The surface we are looking at belongs to a DUF736 domain-containing protein. It is a stretch of beta strands and neighbouring loops, where hydrophobic side chains lie among charged ones, and our binder, a nanobody, covers it with CDR1, CDR2 and CDR3.

Here is the target: MATIGTFTQTDTGFSGDITTLTINAEKVSIVMVDDGTHENAPTHRVYLGKAEIGAGWAKVSTEKREYLSVKIDDPSLPAPLYARLFADEGGRTHSLIWSRTEDRSSNRSAGARPGRRRQG

And here is the starting nanobody: QLQLQESGPGLVKPSETLSLTCTVSGGSVRSRISYWGWIRQPPGKGLEWIGHIHVSGVTIYNPSLENRVTISVDTSKNQFSLKLSSVTAADTAVYYCARGLLFYYPPHIFDYRGQGTLVTVSS

Predicted complex (target, then binder):
């Protein structure tokens, strides 16, 4: 799990940077483009300048945590980059968090129960 | 443009359940970027947040009211509703339905609300 970007809120979404060992993308914008009424439709588009480099889907987990599920996919990448955008403490900035385990759900589902807890 | 309209009885007897419906037009309660909420303003007092719901079914309620509040969504009618049980005179207020955006700062900010409906709790 790694923080690969920090974003600040704009009028239409978020703006920030993505930095990994091989990626150094500045002024990345995440722009709200739809209210997301279709299950698989993105709610956001991700841009580097004018280039569309990805999409985002607004989500709420069963633990009531709000996040944006982000996919970055570009011909220069060997595989799509998946990450989640979470609000930082205080809510003014957002952190883009990457984890290697996202494509290993079959191994994890054998031994793990999803934590579903509803607090009134 | 998104519009919200409250409906329901204006008079409720003590100990009964207050029930209001909000009809959404110009938008959809299925929105994954939105939460749908209720706020109220008692006479001579400020606004009080009651709670909100996301189309996934996730709800968050004001802790002071959470044992008496149920908020639900009816996607077939493009509506959401409030039930507040065991009402007293302290629950007399103007009730507003509202929409906010998930994930955005400041939290619990509603960018659209209805005109409000007065609900009086009186015998």
């Amino acid at each position: 799990m790694a923080t690969i970007g920090t974003f600040t809120q704009t009028d239409t979404g978020f703006s920030g940077d993505i930095t990994t060992l091989t990626i150094n993308a500045e002024k990345v914008s995440i722009v709200m483009v739809d209210d997301g009424t279709h299950e698989n439709a993105p709610t956001h588009r991700v841009y580097l300048g004018k280039a569309e480099i990805g999409a985002g889907w607004a989500k709420v987990s069963t633990e009531k945590r709000e996040y944006l599920s982000v996919k970055i996919d570009d011909p220069s990448l060997p595989a799509p980059l998946y990450a989640r955008l979470f609000a930082d403490e205080g809510g003014r900035t957002h952190s883009l968090i990457w984890s290697r385990t996202e494509d290993r759900s079959s191994n994890r589902s054998a031994g793990a129960r999803p934590g579903r807890r509803r607090q009134g | 443009q998104l519009q919200l309209q409250e409906s329901g009885p204006g008079l409720v007897k003590p100990s009964e359940t207050l029930s209001l419906t909000c009809t959404v037009s110009g938008g959809s309660v299925r929105s994954r970027i939105s939460y749908w909420g209720w706020i109220r303003q008692p006479p001579g007092k400020g606004l009080e947040w009651i709670g909100h719901i996301h189309v996934s079914g996730v709800t968050i309620y004001n802790p002071s009211l959470e044992n008496r509040v149920t908020i639900s969504v009816d996607t077939s009618k493009n509506q959401f509703s409030l039930k507040l049980s065991s009402v007293t005179a302290a629950d007399t207020a103007v009730y507003y339905c509202a929409r906010g955006l998930l994930f955005y700062y400041p939290p619990h900010i509603f960018d659209y609300r209805g005109q409000g409906t007065l609900v009086t709790v009186s015998s």

Every structure and every effect on binding is a prediction, not a measurement, and may be mistaken. Residues are numbered sequentially along each chain, without an antibody numbering scheme. We compare each mutant with the working design, meaning the best sequence so far, and a mutation stays only if it ranks higher.

## Mutant 1: L102Y

We begin in CDR3 with L102Y, which is expected to reduce affinity sharply. The original leucine rests against the target's V60 and E66. With tyrosine there is no reliable picture of the complex, so we cannot read off new contacts. A long, rigid ring may simply not fit where the leucine does. We keep leucine.

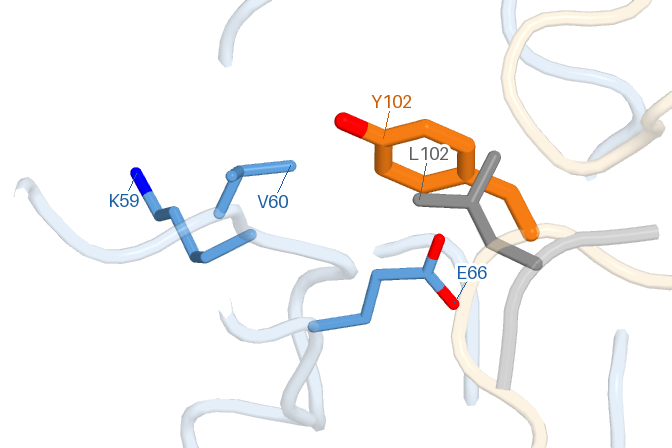
L102Y beside target residues K59, V60 and E66, with the old side chain in gray, the new one in orange and the target's residues in blue. Dashes in these pictures mark polar contacts in a single prediction; some don't hold up in repeat predictions, and the text doesn't count them.

## Mutant 2: V58I

Over in CDR2, V58I leaves the ranking about where it was. Valine and isoleucine both lie against the target's V60 and K64. The extra carbon seems to be accommodated without finding a new partner, and valine stays.

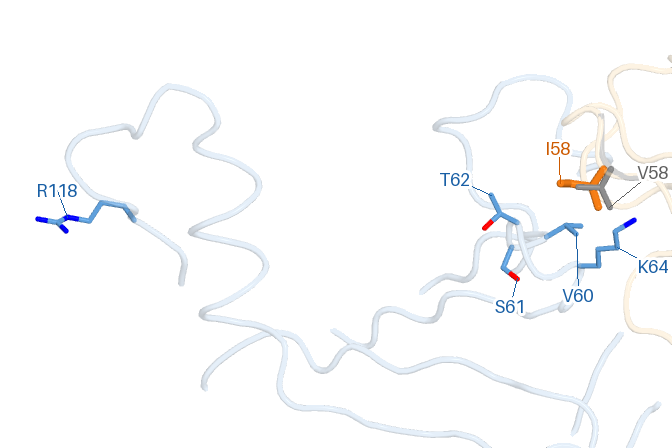
V58I with the target's V60, S61, T62 and K64.

## Mutant 3: F103Y

F103Y adds a hydroxyl to a CDR3 ring, and the mutant ranks lower. Phenylalanine nestles among target residues including F14, Y67 and L68, while its backbone hydrogen bonds to the target's E66 and H94. The tyrosine version cannot be placed with confidence. One plausible reading is that these largely hydrophobic surroundings offer a hydroxyl too little in return for the water it must shed.

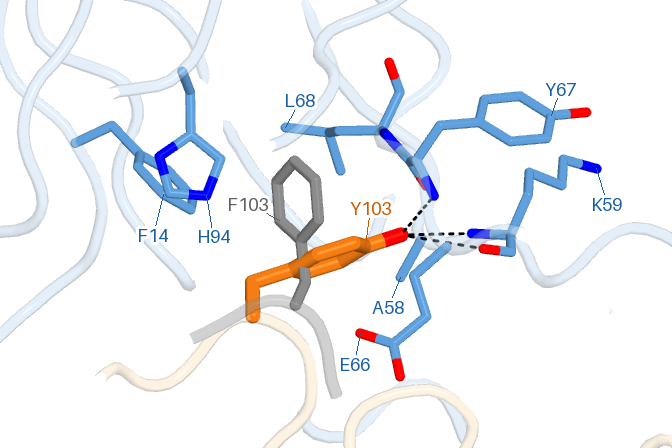
F103Y among target residues including F14, E66, Y67 and L68.

## Mutant 4: L102H

With L102H in CDR3, the modelled interaction gets weaker. Histidine still touches the target's E66, but exchanges contact with V60 for A58 and hydrogen bonds to the backbone of K59. So a new hydrogen bond need not be a net gain. Taken with the tyrosine result, this suggests that the site prefers an aliphatic side chain to a ring carrying polar atoms.

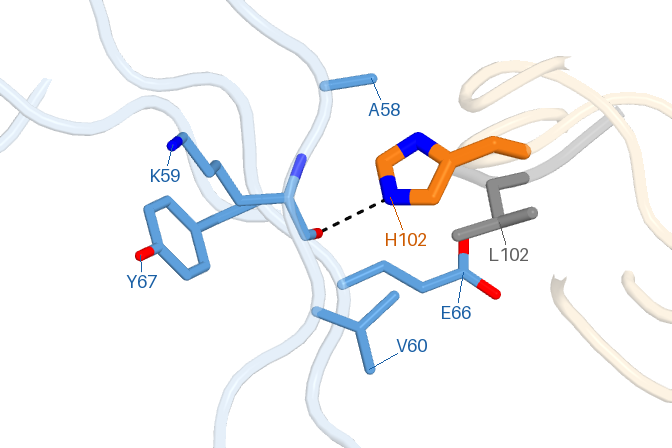
L102H alongside the target's A58, K59, V60 and E66.

## Mutant 5: H54L

H54L, in CDR2, is expected to reduce affinity. Leucine touches the target's V60 just as histidine does, but the binder's nearby V58 loses its own contact with V60. The flat histidine ring may leave its neighbour room that a branched side chain does not. The working design is still our starting sequence.

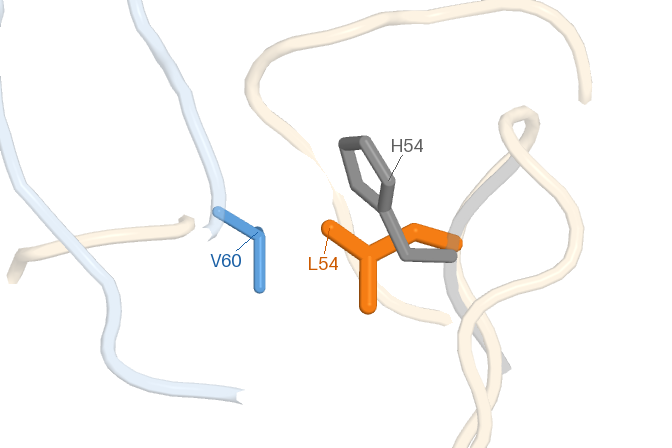
H54L next to the target's V60.

## Mutant 6: L101R

L101R puts a positive charge into CDR3, and the modelled interaction gets stronger. Leucine leans on the target's M32, whereas arginine forms a salt bridge with the target's D35. That pairing of charges is a plausible source of the gain, though the rest of the loop adjusts too. The binder's F103 leaves the target's H94 and makes a backbone hydrogen bond to Q9, and the binder's Y104 eases away from Q9. We carry R101 forward.

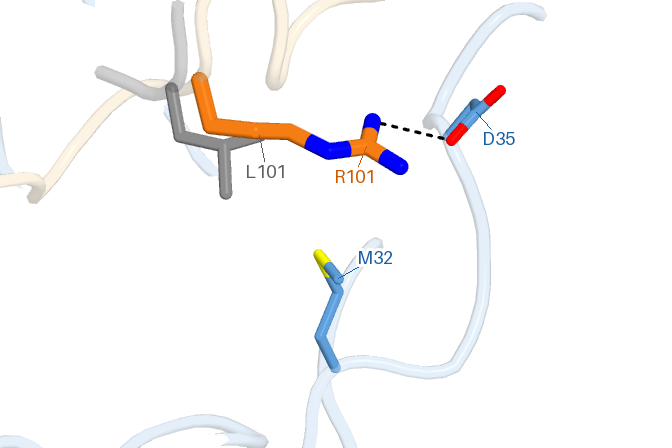
L101R with target residues M32 and D35.

## Mutant 7: R30I

Now to CDR1, where R30I ranks far lower than the updated working design. Both side chains touch the target's T37. Elsewhere the binder's R32 gains a backbone hydrogen bond to the target's G36, and the backbone of the binder's F103 switches from the target's Q9 back to H94. These shifts do not explain so large a drop. Perhaps the positive charge matters beside this acidic target loop.

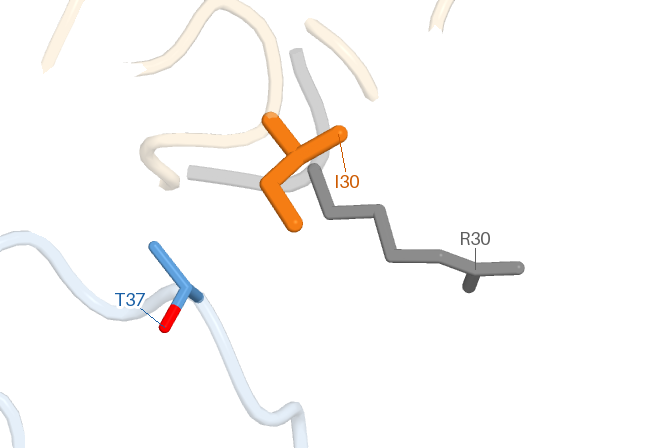
R30I beside the target's T37.

## Mutant 8: S31F

One position along, S31F makes the modelled interaction much weaker. Serine hydrogen bonds to the backbone of the target's D35. Phenylalanine lies against D35 and G36 but has no hydroxyl to make that bond. Its binder neighbours suffer as well: R30 loses the target's T37, and R32 loses its backbone bond with D35 and its contact with G36. A small polar residue apparently lets the two loops sit closely together.

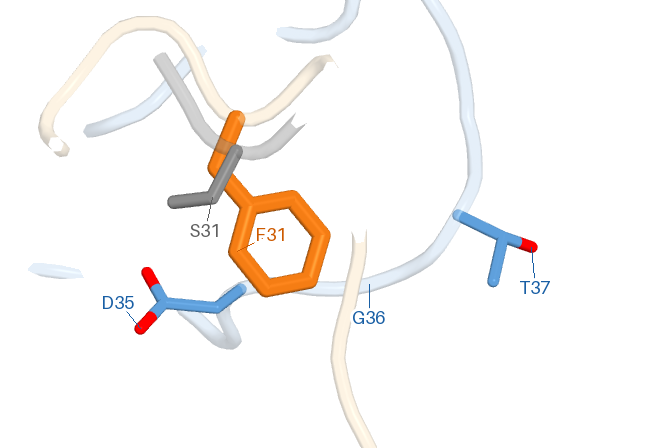
S31F with the target's D35, G36 and T37.

## Mutant 9: I60F

The CDR2 mutation I60F is expected to enhance affinity. Isoleucine reaches the target's K64; phenylalanine keeps that contact and also reaches the target's V60. Lysine has a long hydrocarbon stem beneath its charge, so the ring probably spans a nonpolar patch formed by that stem and the valine. F60 joins R101 in the working design.

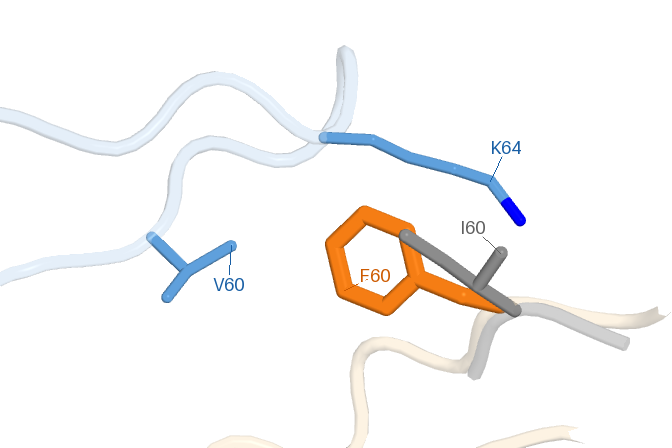
I60F alongside target residues V60 and K64.

## Mutant 10: Y35H

When we make Y35H in CDR1, the design ranks far lower. Tyrosine both rests on the target's E66 and hydrogen bonds to it, while histidine only grazes it. The binder's F60 also loses the target's V60, and CDR3 contacts rearrange. Histidine can donate a hydrogen bond in principle, but it is probably too short to deliver one here.

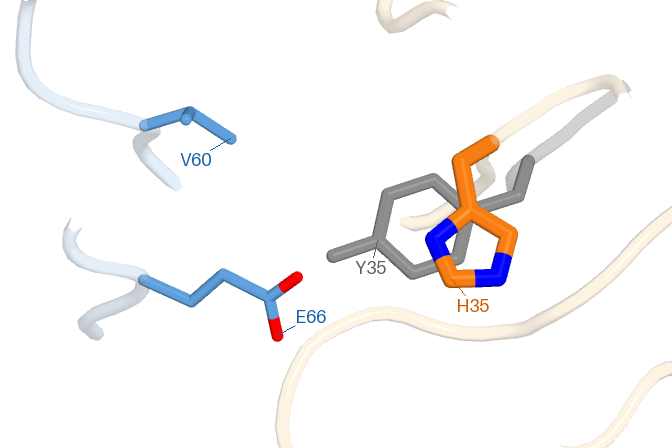
Y35H with the target's V60 and E66.

## Mutant 11: F60L

Back in CDR2, F60L is expected to reduce affinity greatly. Leucine holds on to the target's K64 but misses the target's V60, just as isoleucine does. Both aliphatic residues therefore point the same way: being hydrophobic seems insufficient at this position without the reach of the ring. Phenylalanine stays.

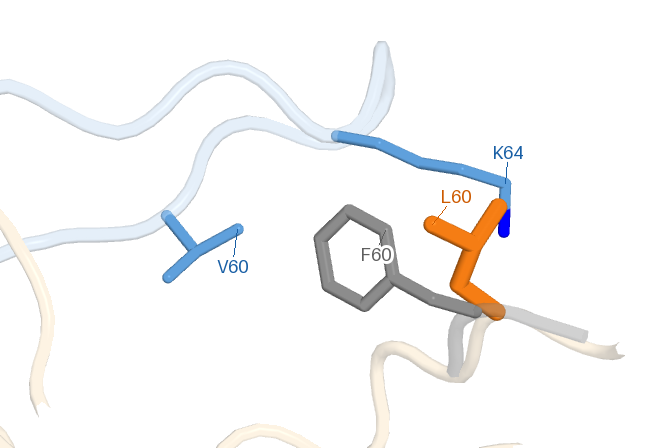
F60L next to the target's V60 and K64.

## Mutant 12: F103H

The modelled interaction gets weaker with F103H in CDR3. Histidine retains contact with the target's F14, E66 and Y67, along with the backbone bond to E66. It gives up A58, L68 and the backbone bond to Q9. As with tyrosine earlier, a more polar ring appears to suit this site less well, and this one also fills less of it.

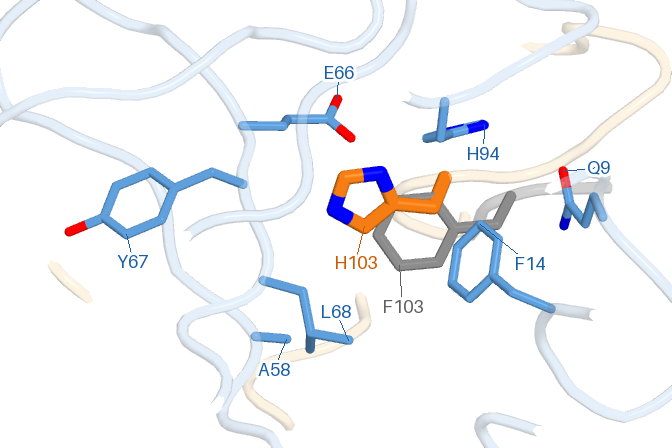
F103H among the target's Q9, F14, A58, E66, Y67 and L68.

## Mutant 13: Y104H

Next door, Y104H ranks about the same as the working design. In the starting complex this tyrosine touches target residues such as F14 and M32 and hydrogen bonds to H44, but by now it merely brushes Q9. Histidine does likewise, so there is presumably little to lose. The binder's Y35 picks up the target's V60 without a clear benefit, and we keep Y104.

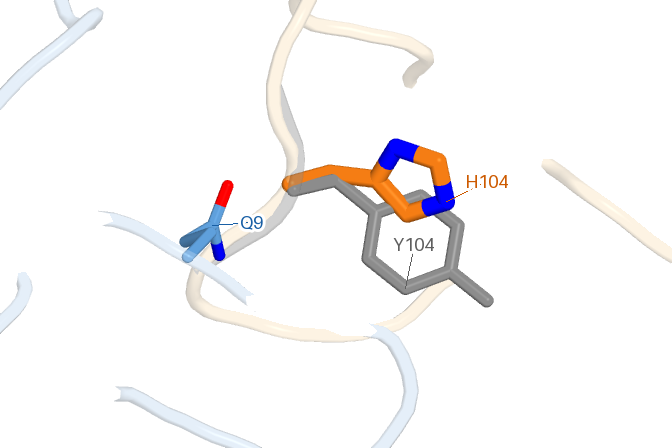
Y104H beside the target's Q9.

## Mutant 14: V58I

We return to V58I, now with F60 nearby in CDR2, and expected affinity is essentially unchanged. Either side chain again meets the target's V60 and K64. The aromatic neighbour does not seem to make the extra carbon any more useful, so valine remains.

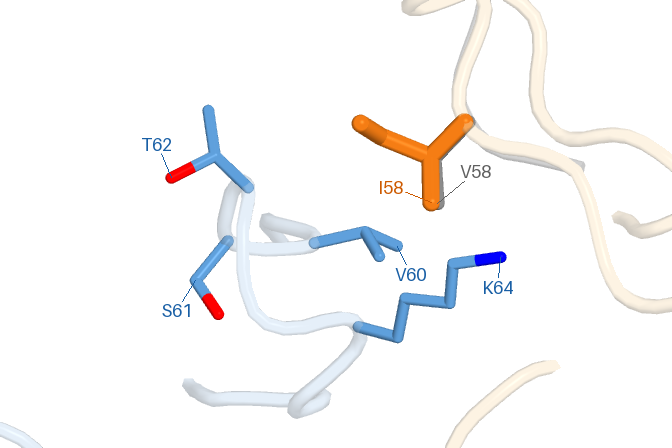
V58I alongside target residues V60, S61, T62 and K64.

## Mutant 15: R101Y

R101Y, in CDR3, ranks lower. In the current working design, arginine no longer shows its salt bridge or any other persistent target contact, and tyrosine makes none either. Direct contacts thus cannot explain the result. The binder's F103 does trade the target's Q9 and A58 for L85 and F86, so arginine may act through the shape of the loop, or through a looser attraction to nearby acidic residues.

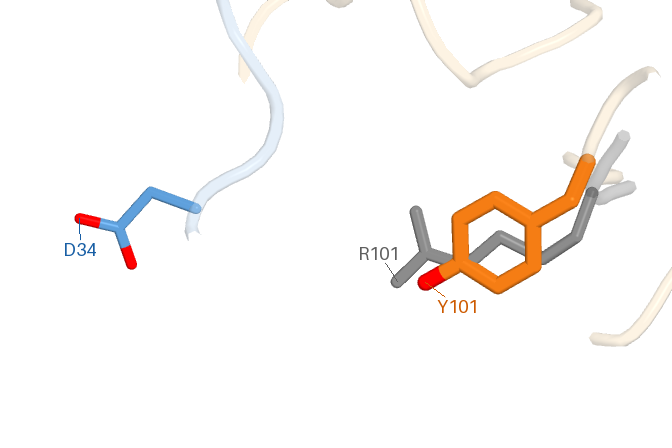
R101Y with the target's D34.

## Mutant 16: S56K

Putting lysine into CDR2 with S56K makes the modelled interaction far weaker. Serine only skims the target's V60, and lysine finds no lasting partner. Meanwhile the binder's F60 comes off V60, and its F103 shifts away from the target's Q9 and A58 toward L85, F86 and H94. The cost looks indirect, perhaps because a long charged side chain changes how the nanobody sits.

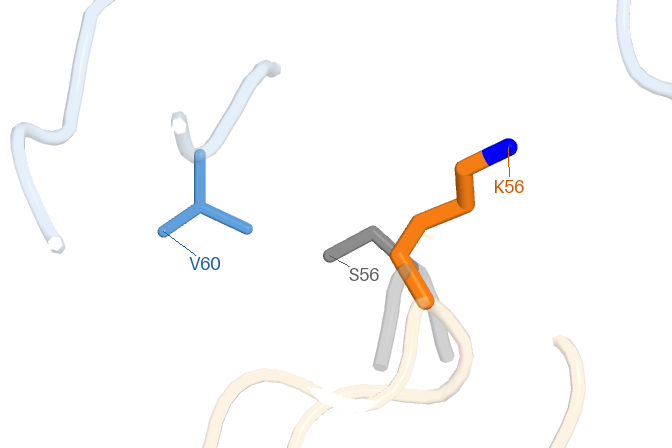
S56K near the target's V60.

## Mutant 17: Y104G

Y104G removes a CDR3 side chain altogether, and the modelled interaction is about as strong as before. Glycine, like tyrosine, has only a glancing contact with the target's Q9. The binder's Y105 loses its backbone bond to Q9, while its Y35 gains the target's V60. The ring appears dispensable here, but with no gain we leave it in place.

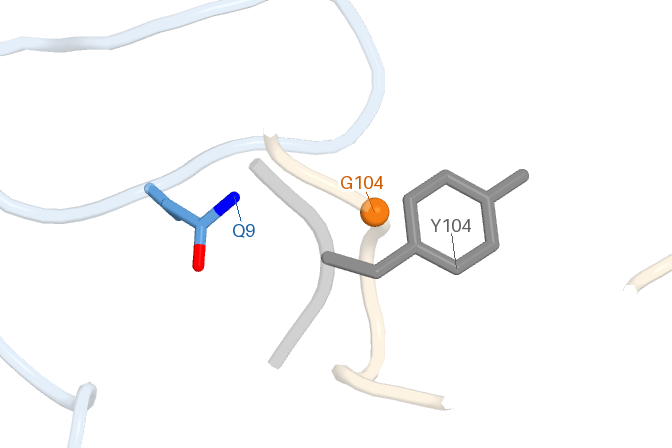
Y104G next to target residue Q9.

## Mutant 18: Y104L

With Y104L, the ranking hardly moves. Leucine scarcely reaches the target's Q9, much like the tyrosine it replaces. Histidine, glycine and leucine all being tolerated suggests that this side chain contributes little in the working design. Tyrosine is retained.

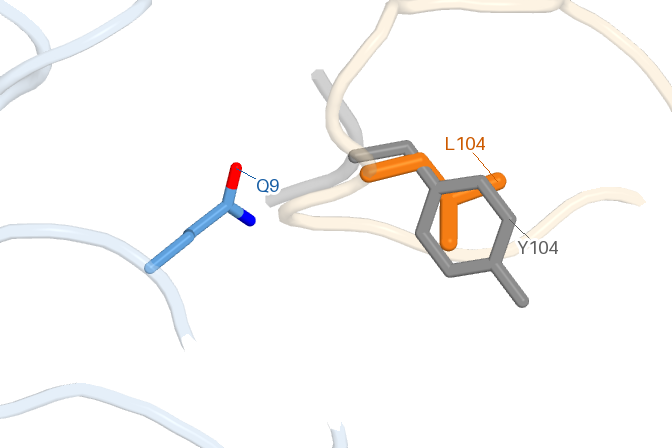
Y104L with the target's Q9.

## What this target wants

The best design overall carries L101R and I60F. It ranks far higher than the start, and its interface is predicted with confidence.

Here is its sequence: QLQLQESGPGLVKPSETLSLTCTVSGGSVRSRISYWGWIRQPPGKGLEWIGHIHVSGVTFYNPSLENRVTISVDTSKNQFSLKLSSVTAADTAVYYCARGRLFYYPPHIFDYRGQGTLVTVSS

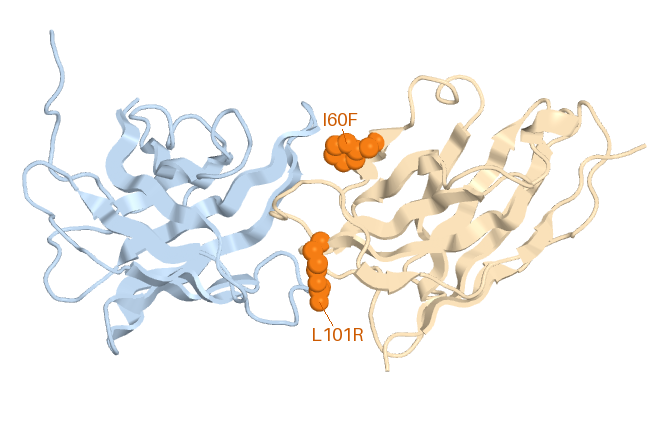
The whole final complex, with the target in pale blue, the binder in pale orange and the changed side chains, R101 and F60, as orange spheres.

The predictions favor a binder that closely surrounds the target's V60 and K64. In CDR2, that means phenylalanine at 60 to span both, histidine at 54, and valine or isoleucine at 58. From CDR3, they favor leucine at 102 against the target's V60 and E66, and a plain phenyl ring at 103 among the target's F14, Y67 and L68.

The polar contacts appear just as selective. The binder does best with tyrosine at 35, long enough to hydrogen bond to the target's E66, and a small serine at 31 beside the acidic loop around the target's D35. Arginine is preferred at binder positions 30 and 101, possibly to complement that loop's charge, although the salt bridge from 101 does not persist. Position 104 accepts every replacement tried.

What the predictions advise against is a ring with polar atoms at 102 or 103, an aliphatic residue in place of the ring at 54 or 60, a shorter side chain at 35, and the loss of either arginine. They also favor keeping 31 and 56 small, since even a residue that hardly meets the target can, once enlarged, unsettle the contacts around it.